Interviewer: The target is fungal eukaryotic translation initiation factor 5A: MATKTGPAERLPQQGWHVSDNEAENVNFETAHAGASLTYPQQCSALRKNGHVVIKGRPCKIIDMSTSKTGKHGHAKVHLVATDIFTNRKYEDISPSTHNMDVPNVTRREYQLINIDDGYLNLMSNDGTSKDDVKLPEGELGEQITAQFEEGKDLMINVVAAMNEEHALSFKEAPQGK

The starting minibinder is: QKFFSESILRRYDREQIERMYYFDIEEYREVERRLREVERRIEAGEDTEELREDKYDLQEDLYYLQKEIELYARFLQ

The two are predicted to dock like this:
């Protein structure tokens, strides 16, 4: 049983050694087994253009306002947000001092190598292939297909959150890439 | 009547309103506790204009919290 000794506030990185942190290696393996899709954040710390989970969906905050009952009450925060994948609008209300879940959102760029049977064949900077991302439906998918068939070199922006992963935008690759 | 109608709450679902309902109940209890303390100080002889204003403000807060709690309760019905 260990009282956690607080680390010194700004330690130099000890990056070549697992110092007294056998837990650091254990955390990697244990975190893989129980990695969190979200983390808690006090509602008052949320910001416009940040992220929040509403009704189980990863959302981007587009508006925030506060209200308060009387002179001694605590503030309530009114949130308007959109699902980052579906663009569906959500609203939530929470006391400013309560925690809300914030999704871990990752964004990566991949080079488009091929479109095969409705899937994007992607390559990362290190040459690793990724072939499990679907071609988006609608106009985005049509534009990707049309420009790829024109012979353009495309970079695909893939966003992952809460066990979902989708191509959400693209651009023509810079010259020399 | 329109100002306190359930139509204002249609933008939220039952779970969201329940959270606000229980939050307001806890706020009511805390404001009540503070009001009792202010009343005790006044009765004990610390009767200042500042404390009388606090008493009035706390009483007013209880009134508005009660109305809000009643609104949530009707929605959760």
């Amino acid at each position: 049983m260990a009282t956690k000794t607080g680390p010194a506030e700004r330690l130099p990185q000890q990056g070549w050694h697992v110092s007294d942190n056998e837990a650091e290696n254990v955390n990697f393996e244990t975190a893989h087994a129980g990695a969190s899709l979200t983390y808690p954040q006090q509602c008052s710390a949320l910001r416009k253009n940040g992220h929040v989970v509403i009704k189980g969906r990863p959302c981007k905050i587009i508006d925030m306002s506060t209200s308060k009952t009387g002179k001694h009450g605590h503030a309530k925060v009114h949130l308007v947000a959109t699902d980052i994948f579906t663009n569906r609008k959500y609203e939530d209300i929470s006391p400013s001092t309560h925690n809300m879940d914030v999704p871990n959102v990752t964004r990566r760029e991949y080079q488009l190598i091929n479109i095969d049977d409705g899937y994007l064949n992607l390559m990362s900077n290190d040459g690793t292939s990724k072939d499990d991302v679907k071609l988006p439906e609608g106009e985005l998918g049509e534009q990707i297909t049309a420009q790829f068939e024109e012979g353009k070199d495309l970079m695909i922006n893939v966003v992952a959150a809460m066990n979902e992963e989708h191509a959400l935008s693209f651009k023509e690759a810079p010259q020399g890439k | 009547q329109k100002f306190f109608s359930e139509s204002i709450l249609r933008r939220y679902d039952r779970e969201q309103i329940e959270r606000m309902y229980y939050f307001d109940i806890e706020e009511y209890r805390e404001v009540e506790r503070r009001l009792r303390e202010v009343e005790r100080r006044i009765e004990a002889g610390e009767d200042t204009e500042e404390l009388r204003e606090d008493k009035y403000d706390l009483q007013e807060d209880l009134y508005y919290l009660q109305k809000e709690i009643e609104l949530y309760a009707r929605f959760l019905q």

All structures and binding outcomes here are computed predictions, not measurements.

Should V31Y+D61N+Y72I go into affinity maturation?

Designer: It's optional; predicted binding is about the same, so the start remains the working design. On helix 2, Y31 gains a hydrogen bond to the backbone of target H72. On helix 3, N61 loses the aspartate's hydrogen bonds to target K71 and H72, and I72 loses the tyrosine's bond to target K76. The pose shifts, and gains may offset losses.

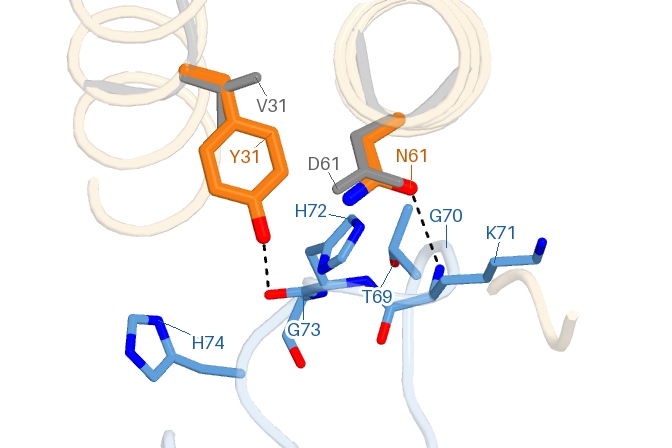
D61N and V31Y near target K71 and H72, with the old binder laid onto the new pose, old side chains gray, new ones orange and target residues blue. Only one of the repeated predictions is pictured each time, with dashes for its possible hydrogen bonds; the text goes by what most predictions agree on, which may be fewer bonds.

Interviewer: Is R11Y+E27Y+D57E likely to make the binder stickier?

Designer: No, it's predicted to be far less sticky, with no reliable placement on the target. Originally, R11 forms a salt bridge with target E91, E27 hydrogen-bonds to target H74, and D57 pairs with target K71. Bulky, neutral tyrosines may be poor substitutes at these polar contacts.

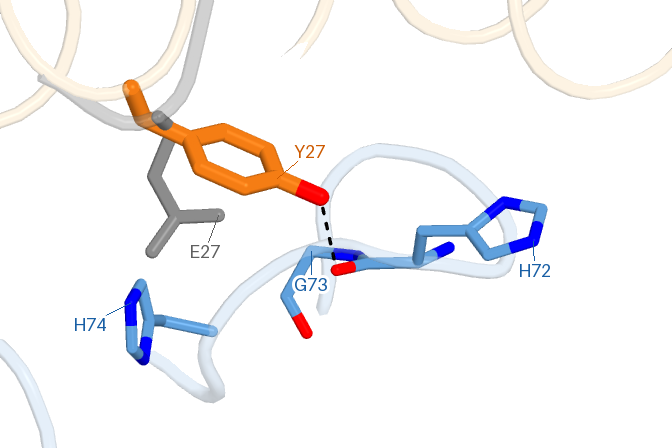
E27Y beside target H72, G73 and H74.

Interviewer: Explain what R34Y+E68K does to binding.

Designer: It severely impairs predicted binding, leaving the bound arrangement uncertain. R34 normally rests against target H72, while E68 hydrogen-bonds to target T69 and pairs with target K76. A lysine at 68 could turn that attraction into repulsion.

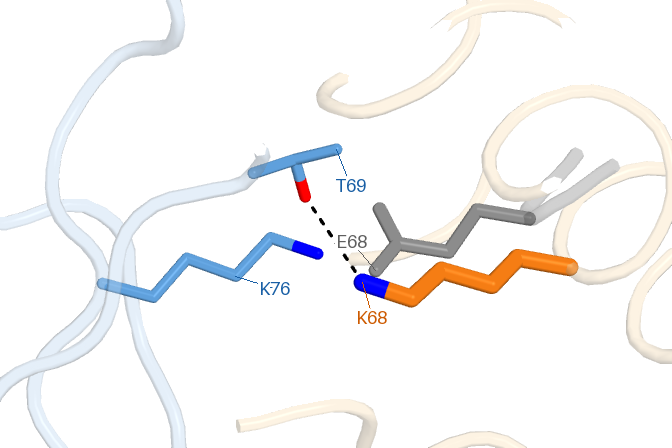
E68K with target T69 and K76.

Interviewer: Should R34K+L58F+E68K be carried forward?

Designer: No, it's predicted to undermine binding badly, and no convincing complex emerges. R34 and L58 both touch target H72 in the working design. Position 34 stays positive this time, so the shared charge reversal at 68 is a suspect, though it isn't isolated.

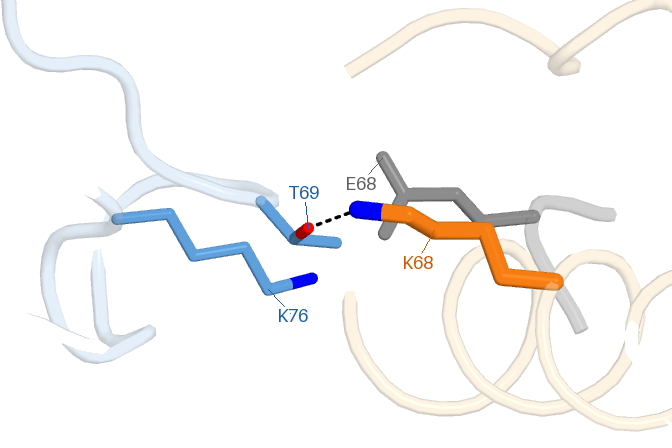
E68K near target T69 and K76.

Interviewer: Would Q16M+D57Q+L65V give a tighter grip?

Designer: No, the modelled grip is much weaker. Q16, on helix 2, hydrogen-bonds to target D92 and the backbone of target E91; methionine keeps only the packing against D92. Q57 gives up the salt bridge to target K71, and the shorter V65 hardly reaches target T69. Each loss could contribute.

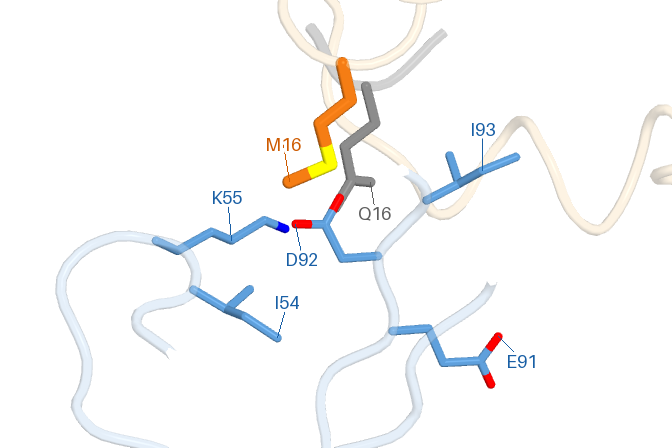
Q16M beside target E91, D92 and I93.

Interviewer: What does F3G+E26G+E37R do to binding?

Designer: It enhances predicted binding, and this becomes the working design. Position 3 is in the opening loop, and 26 and 37 are on helix 2. None holds a steady target contact before or after, so the contacts don't explain the gain.

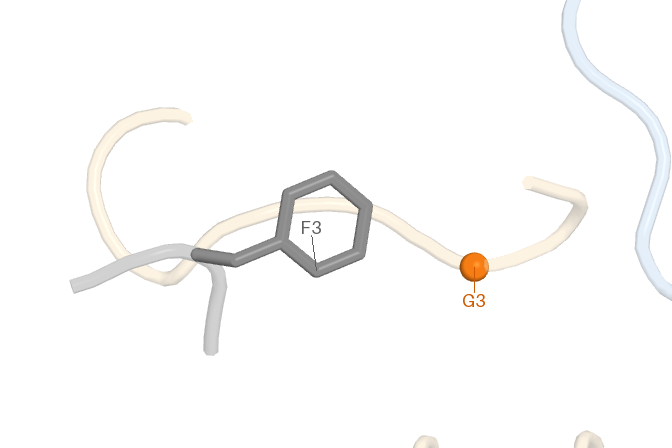
F3G, with the old binder laid onto the new pose and no target residue close enough to draw.

Interviewer: Does D57N+D61I+E68K belong in affinity maturation?

Designer: No, predicted binding falls. These helix 3 acids normally engage the target's T69 to H72 loop and K76. Without them the binder docks differently, with I61 against target S44 and K68 bonded to target N99. That suggests the acids help position the helix.

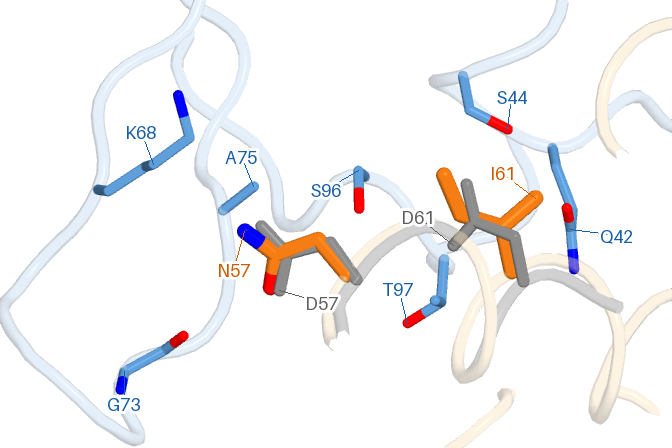
D61I and D57N near target S44, K68 and G73, with the old binder laid onto the new pose.

Interviewer: Is K2R+Q16E likely to make it stickier?

Designer: No, far less sticky in the prediction. Position 2 only grazes the target either way. E16 gains a salt bridge to target K55, but loses glutamine's hydrogen bonds and puts negative charge beside target D92. Replacing a hydrogen-bond donor with a repelling acid is the likely cost.

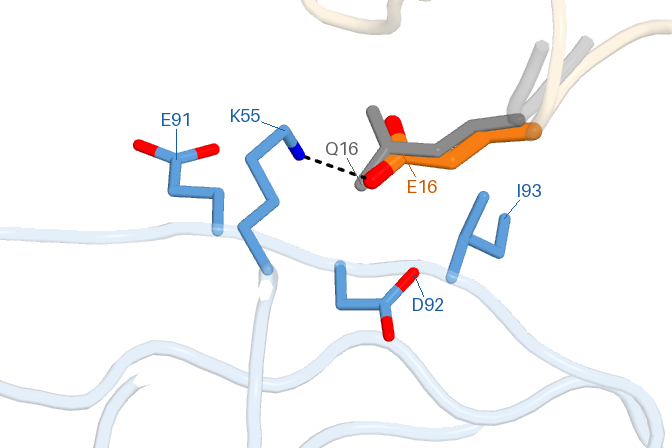
Q16E among target K55, E91 and D92.

Interviewer: Explain the effect of F4W+F23Q+E27N.

Designer: It sharply impairs modelled binding, and the binder can't be placed with confidence. Beforehand, F4 just brushes target K76, F23 lies against target K76 and P95, and E27 hydrogen-bonds to target H74. Losing an aromatic surface and an acid from helix 2 may loosen that patch.

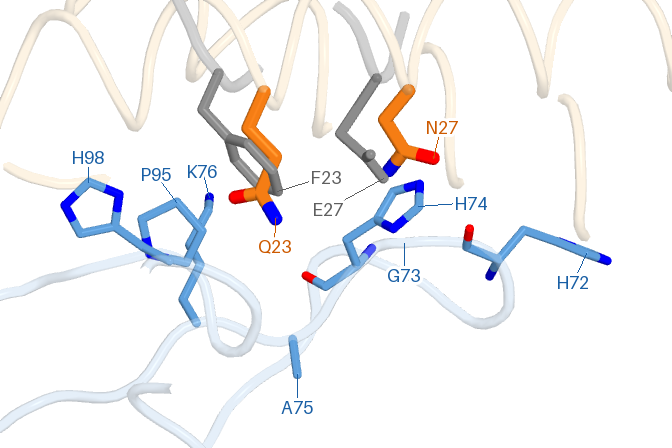
F23Q and E27N near target H74, K76 and P95.

Interviewer: Should D13Y+F23M+R34S be kept?

Designer: No, binding is expected to suffer greatly, and there's no trustworthy pose to inspect. The mutations remove D13's charge, which pairs with target K55, and F23's ring, which covers target P95. Either may matter more than R34's glancing contact with target H72.

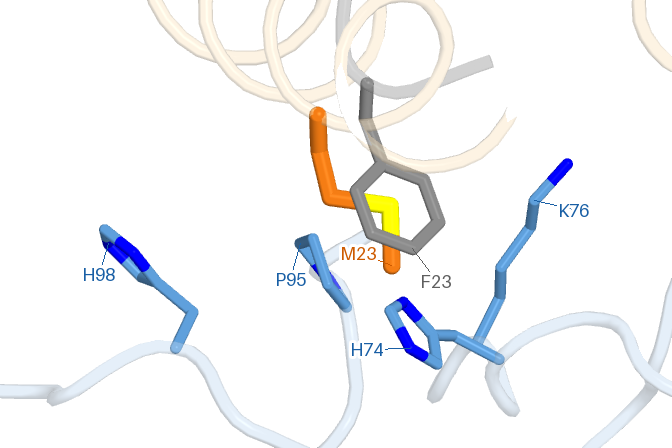
F23M with target K76, P95 and H98.

Interviewer: Would Y12L+D54E+K55R help the binder stick?

Designer: Yes, it's predicted to be stickier and becomes the working design. In the loop after helix 1, L12 loses tyrosine's hydrogen bond to target H78 but still nestles against target E91, D92 and I93. Binder I8 now meets target H78, and binder F4 meets target S67 and V77, although Y72's bond to target K76 goes. The smaller leucine may let its neighbours settle closer, but E54 and R55, which lack steady target contacts, could also contribute.

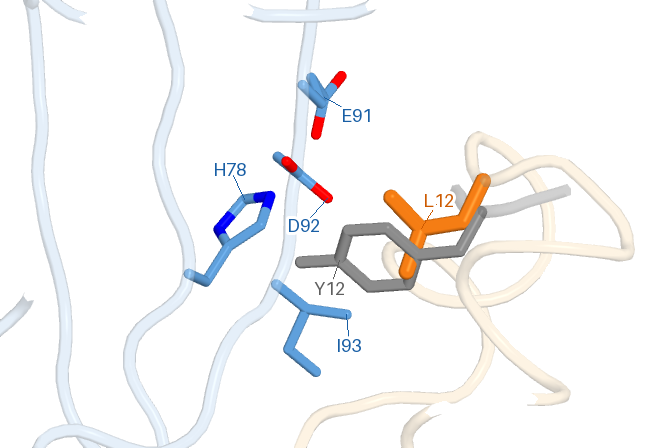
Y12L beside target H78, E91, D92 and I93.

Interviewer: How does D24E+D57Q affect binding?

Designer: It leaves predicted binding essentially unchanged and isn't carried forward. The longer E24 preserves the salt bridge to target K76. Q57 loses the one to target K71, which suggests that pairing is dispensable, at least alongside E24.

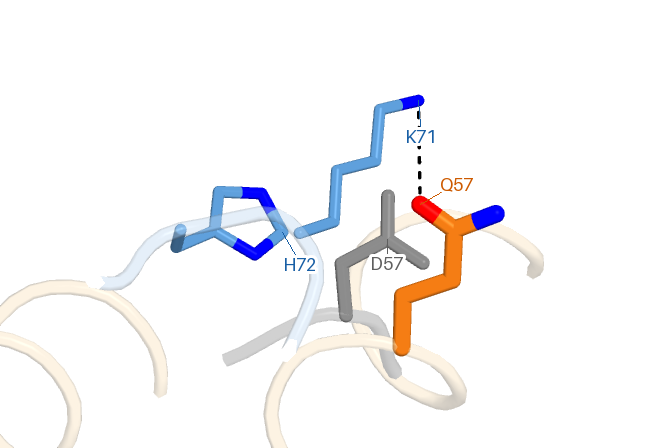
D57Q near target K71 and H72.

Interviewer: Should L12V+F23I+E27D go into affinity maturation?

Designer: No, it's predicted to weaken binding. D27 keeps its hydrogen bonds to target H74, but V12 no longer touches target D92, and I23 loses target K76 and H98. Binder Q16 and R19 also lose their polar links to target D92. The smaller, branched side chains may fill these sites less well.

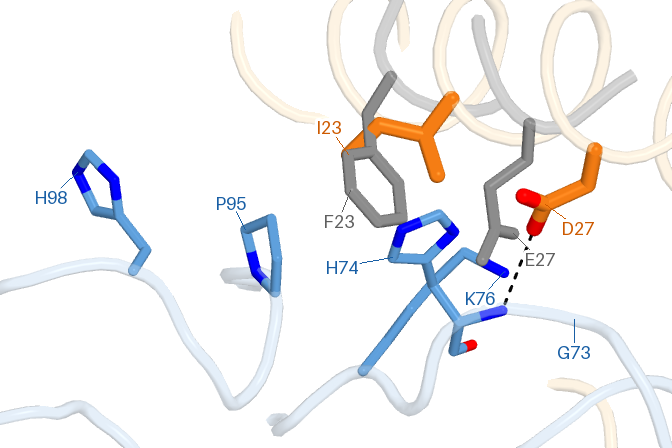
E27D and F23I with target H74, K76, P95 and H98.

Interviewer: Is G3F+D61E likely to tighten binding?

Designer: Yes, binding is predicted to tighten, making this the working design. D61 already hydrogen-bonds to the backbone of target K71 and H72. E61 extends that to the backbone of target G70 and G73 and also bonds to target T69, probably because its carboxylate reaches farther into the loop. The restored F3 leans on T69, while binder L65 and E68 lose contacts there. Neither mutation can take sole credit.

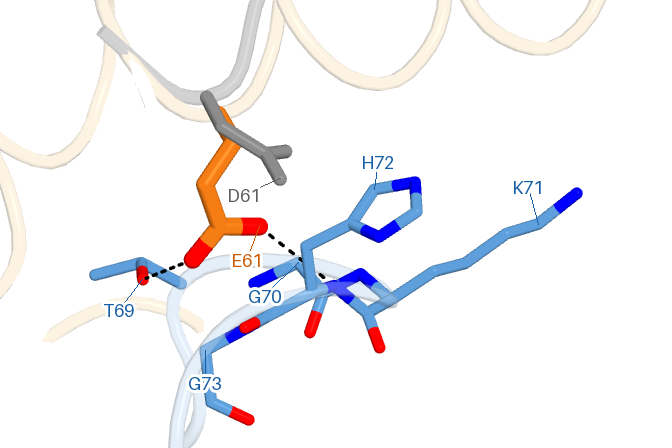
D61E at the target loop from T69 to G73.

Interviewer: Explain what R11K+Q16R+F23Q does.

Designer: It greatly impairs computed binding. K11 keeps the salt bridge to target E91. R16 gains one to target D92, but glutamine's hydrogen bonds disappear and binder R19 loses its own bridge to D92, so the new pairing may merely replace an old one. Of the phenylalanine's target partners, Q23 retains only P95.

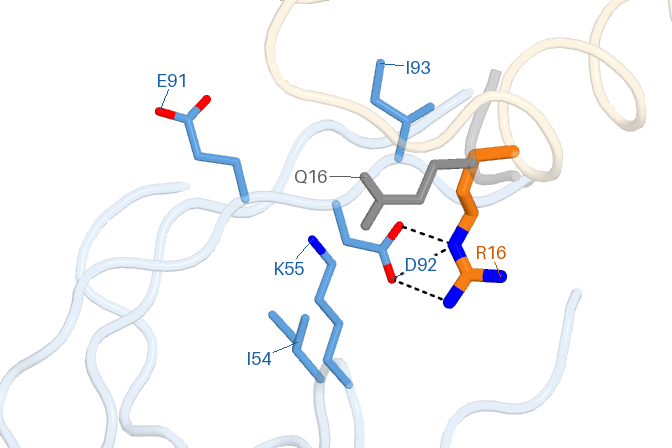
Q16R beside target K55, E91 and D92.

Interviewer: Should K2G+F3G+E61D be carried forward?

Designer: No, predicted binding drops. The glycines give up the opening loop's hold on target T69, and the shorter D61 loses the hydrogen bonds to target T69, G70 and G73. G3's backbone bonds to target S67, and binder L65 and E68 regain T69, but apparently that doesn't compensate.

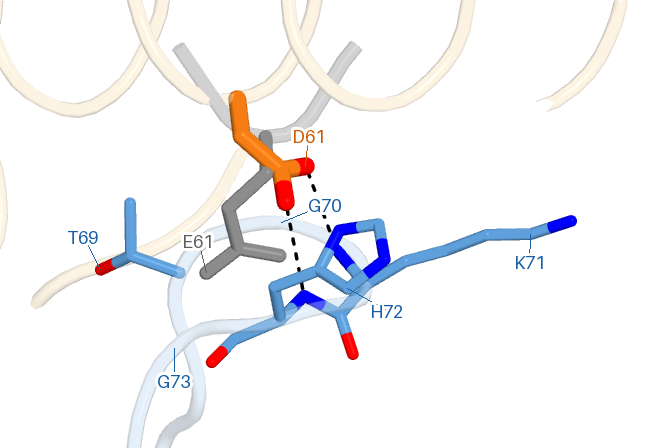
E61D with target T69 through G73.

Interviewer: Which design is best overall?

Designer: The one carrying Y12L+E26G+E37R+D54E+K55R+D61E, with phenylalanine back at position 3. It's predicted to bind far better than the start, and its modelled interface is confident.

Its sequence is: QKFFSESILRRLDREQIERMYYFDIGEYREVERRLRRVERRIEAGEDTEELREERYDLQEELYYLQKEIELYARFLQ

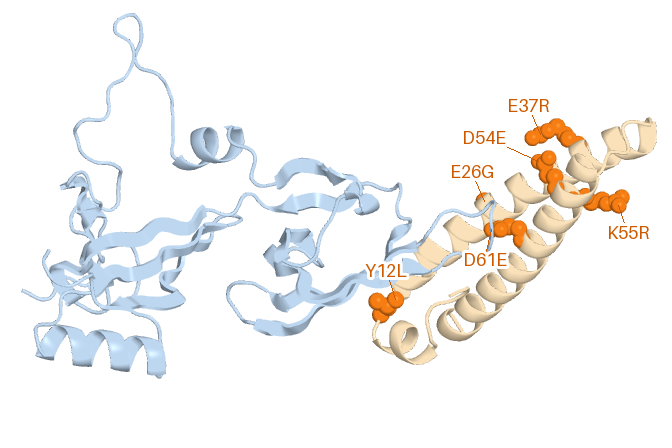
The whole final complex, with the target pale blue, the binder pale orange and side chains that differ from the start as orange spheres.

Interviewer: What does this target want from a binder?

Designer: Along the target's E91 to P95 strand, the predictions favor hydrophobic packing from binder L12, M20 and aromatic F23, with F4 covering the neighbouring strands. They favor a neutral hydrogen-bond donor, glutamine, at 16, and positive residues at 11 and 19 for target E91 and D92.

Elsewhere they favor acids: binder D13 for target K55, positions 24 and 68 for target K76, position 27 for target H74, and glutamate at 61 for the target's T69 to G73 loop. The acid at 57 looks less essential.

Because the mutations come in groups, these preferences are inferences. The predictions argue against replacing Q16 with a charged or hydrophobic residue, removing the ring at 23, putting lysine at 68, or stripping helix 3 of its target-facing acids.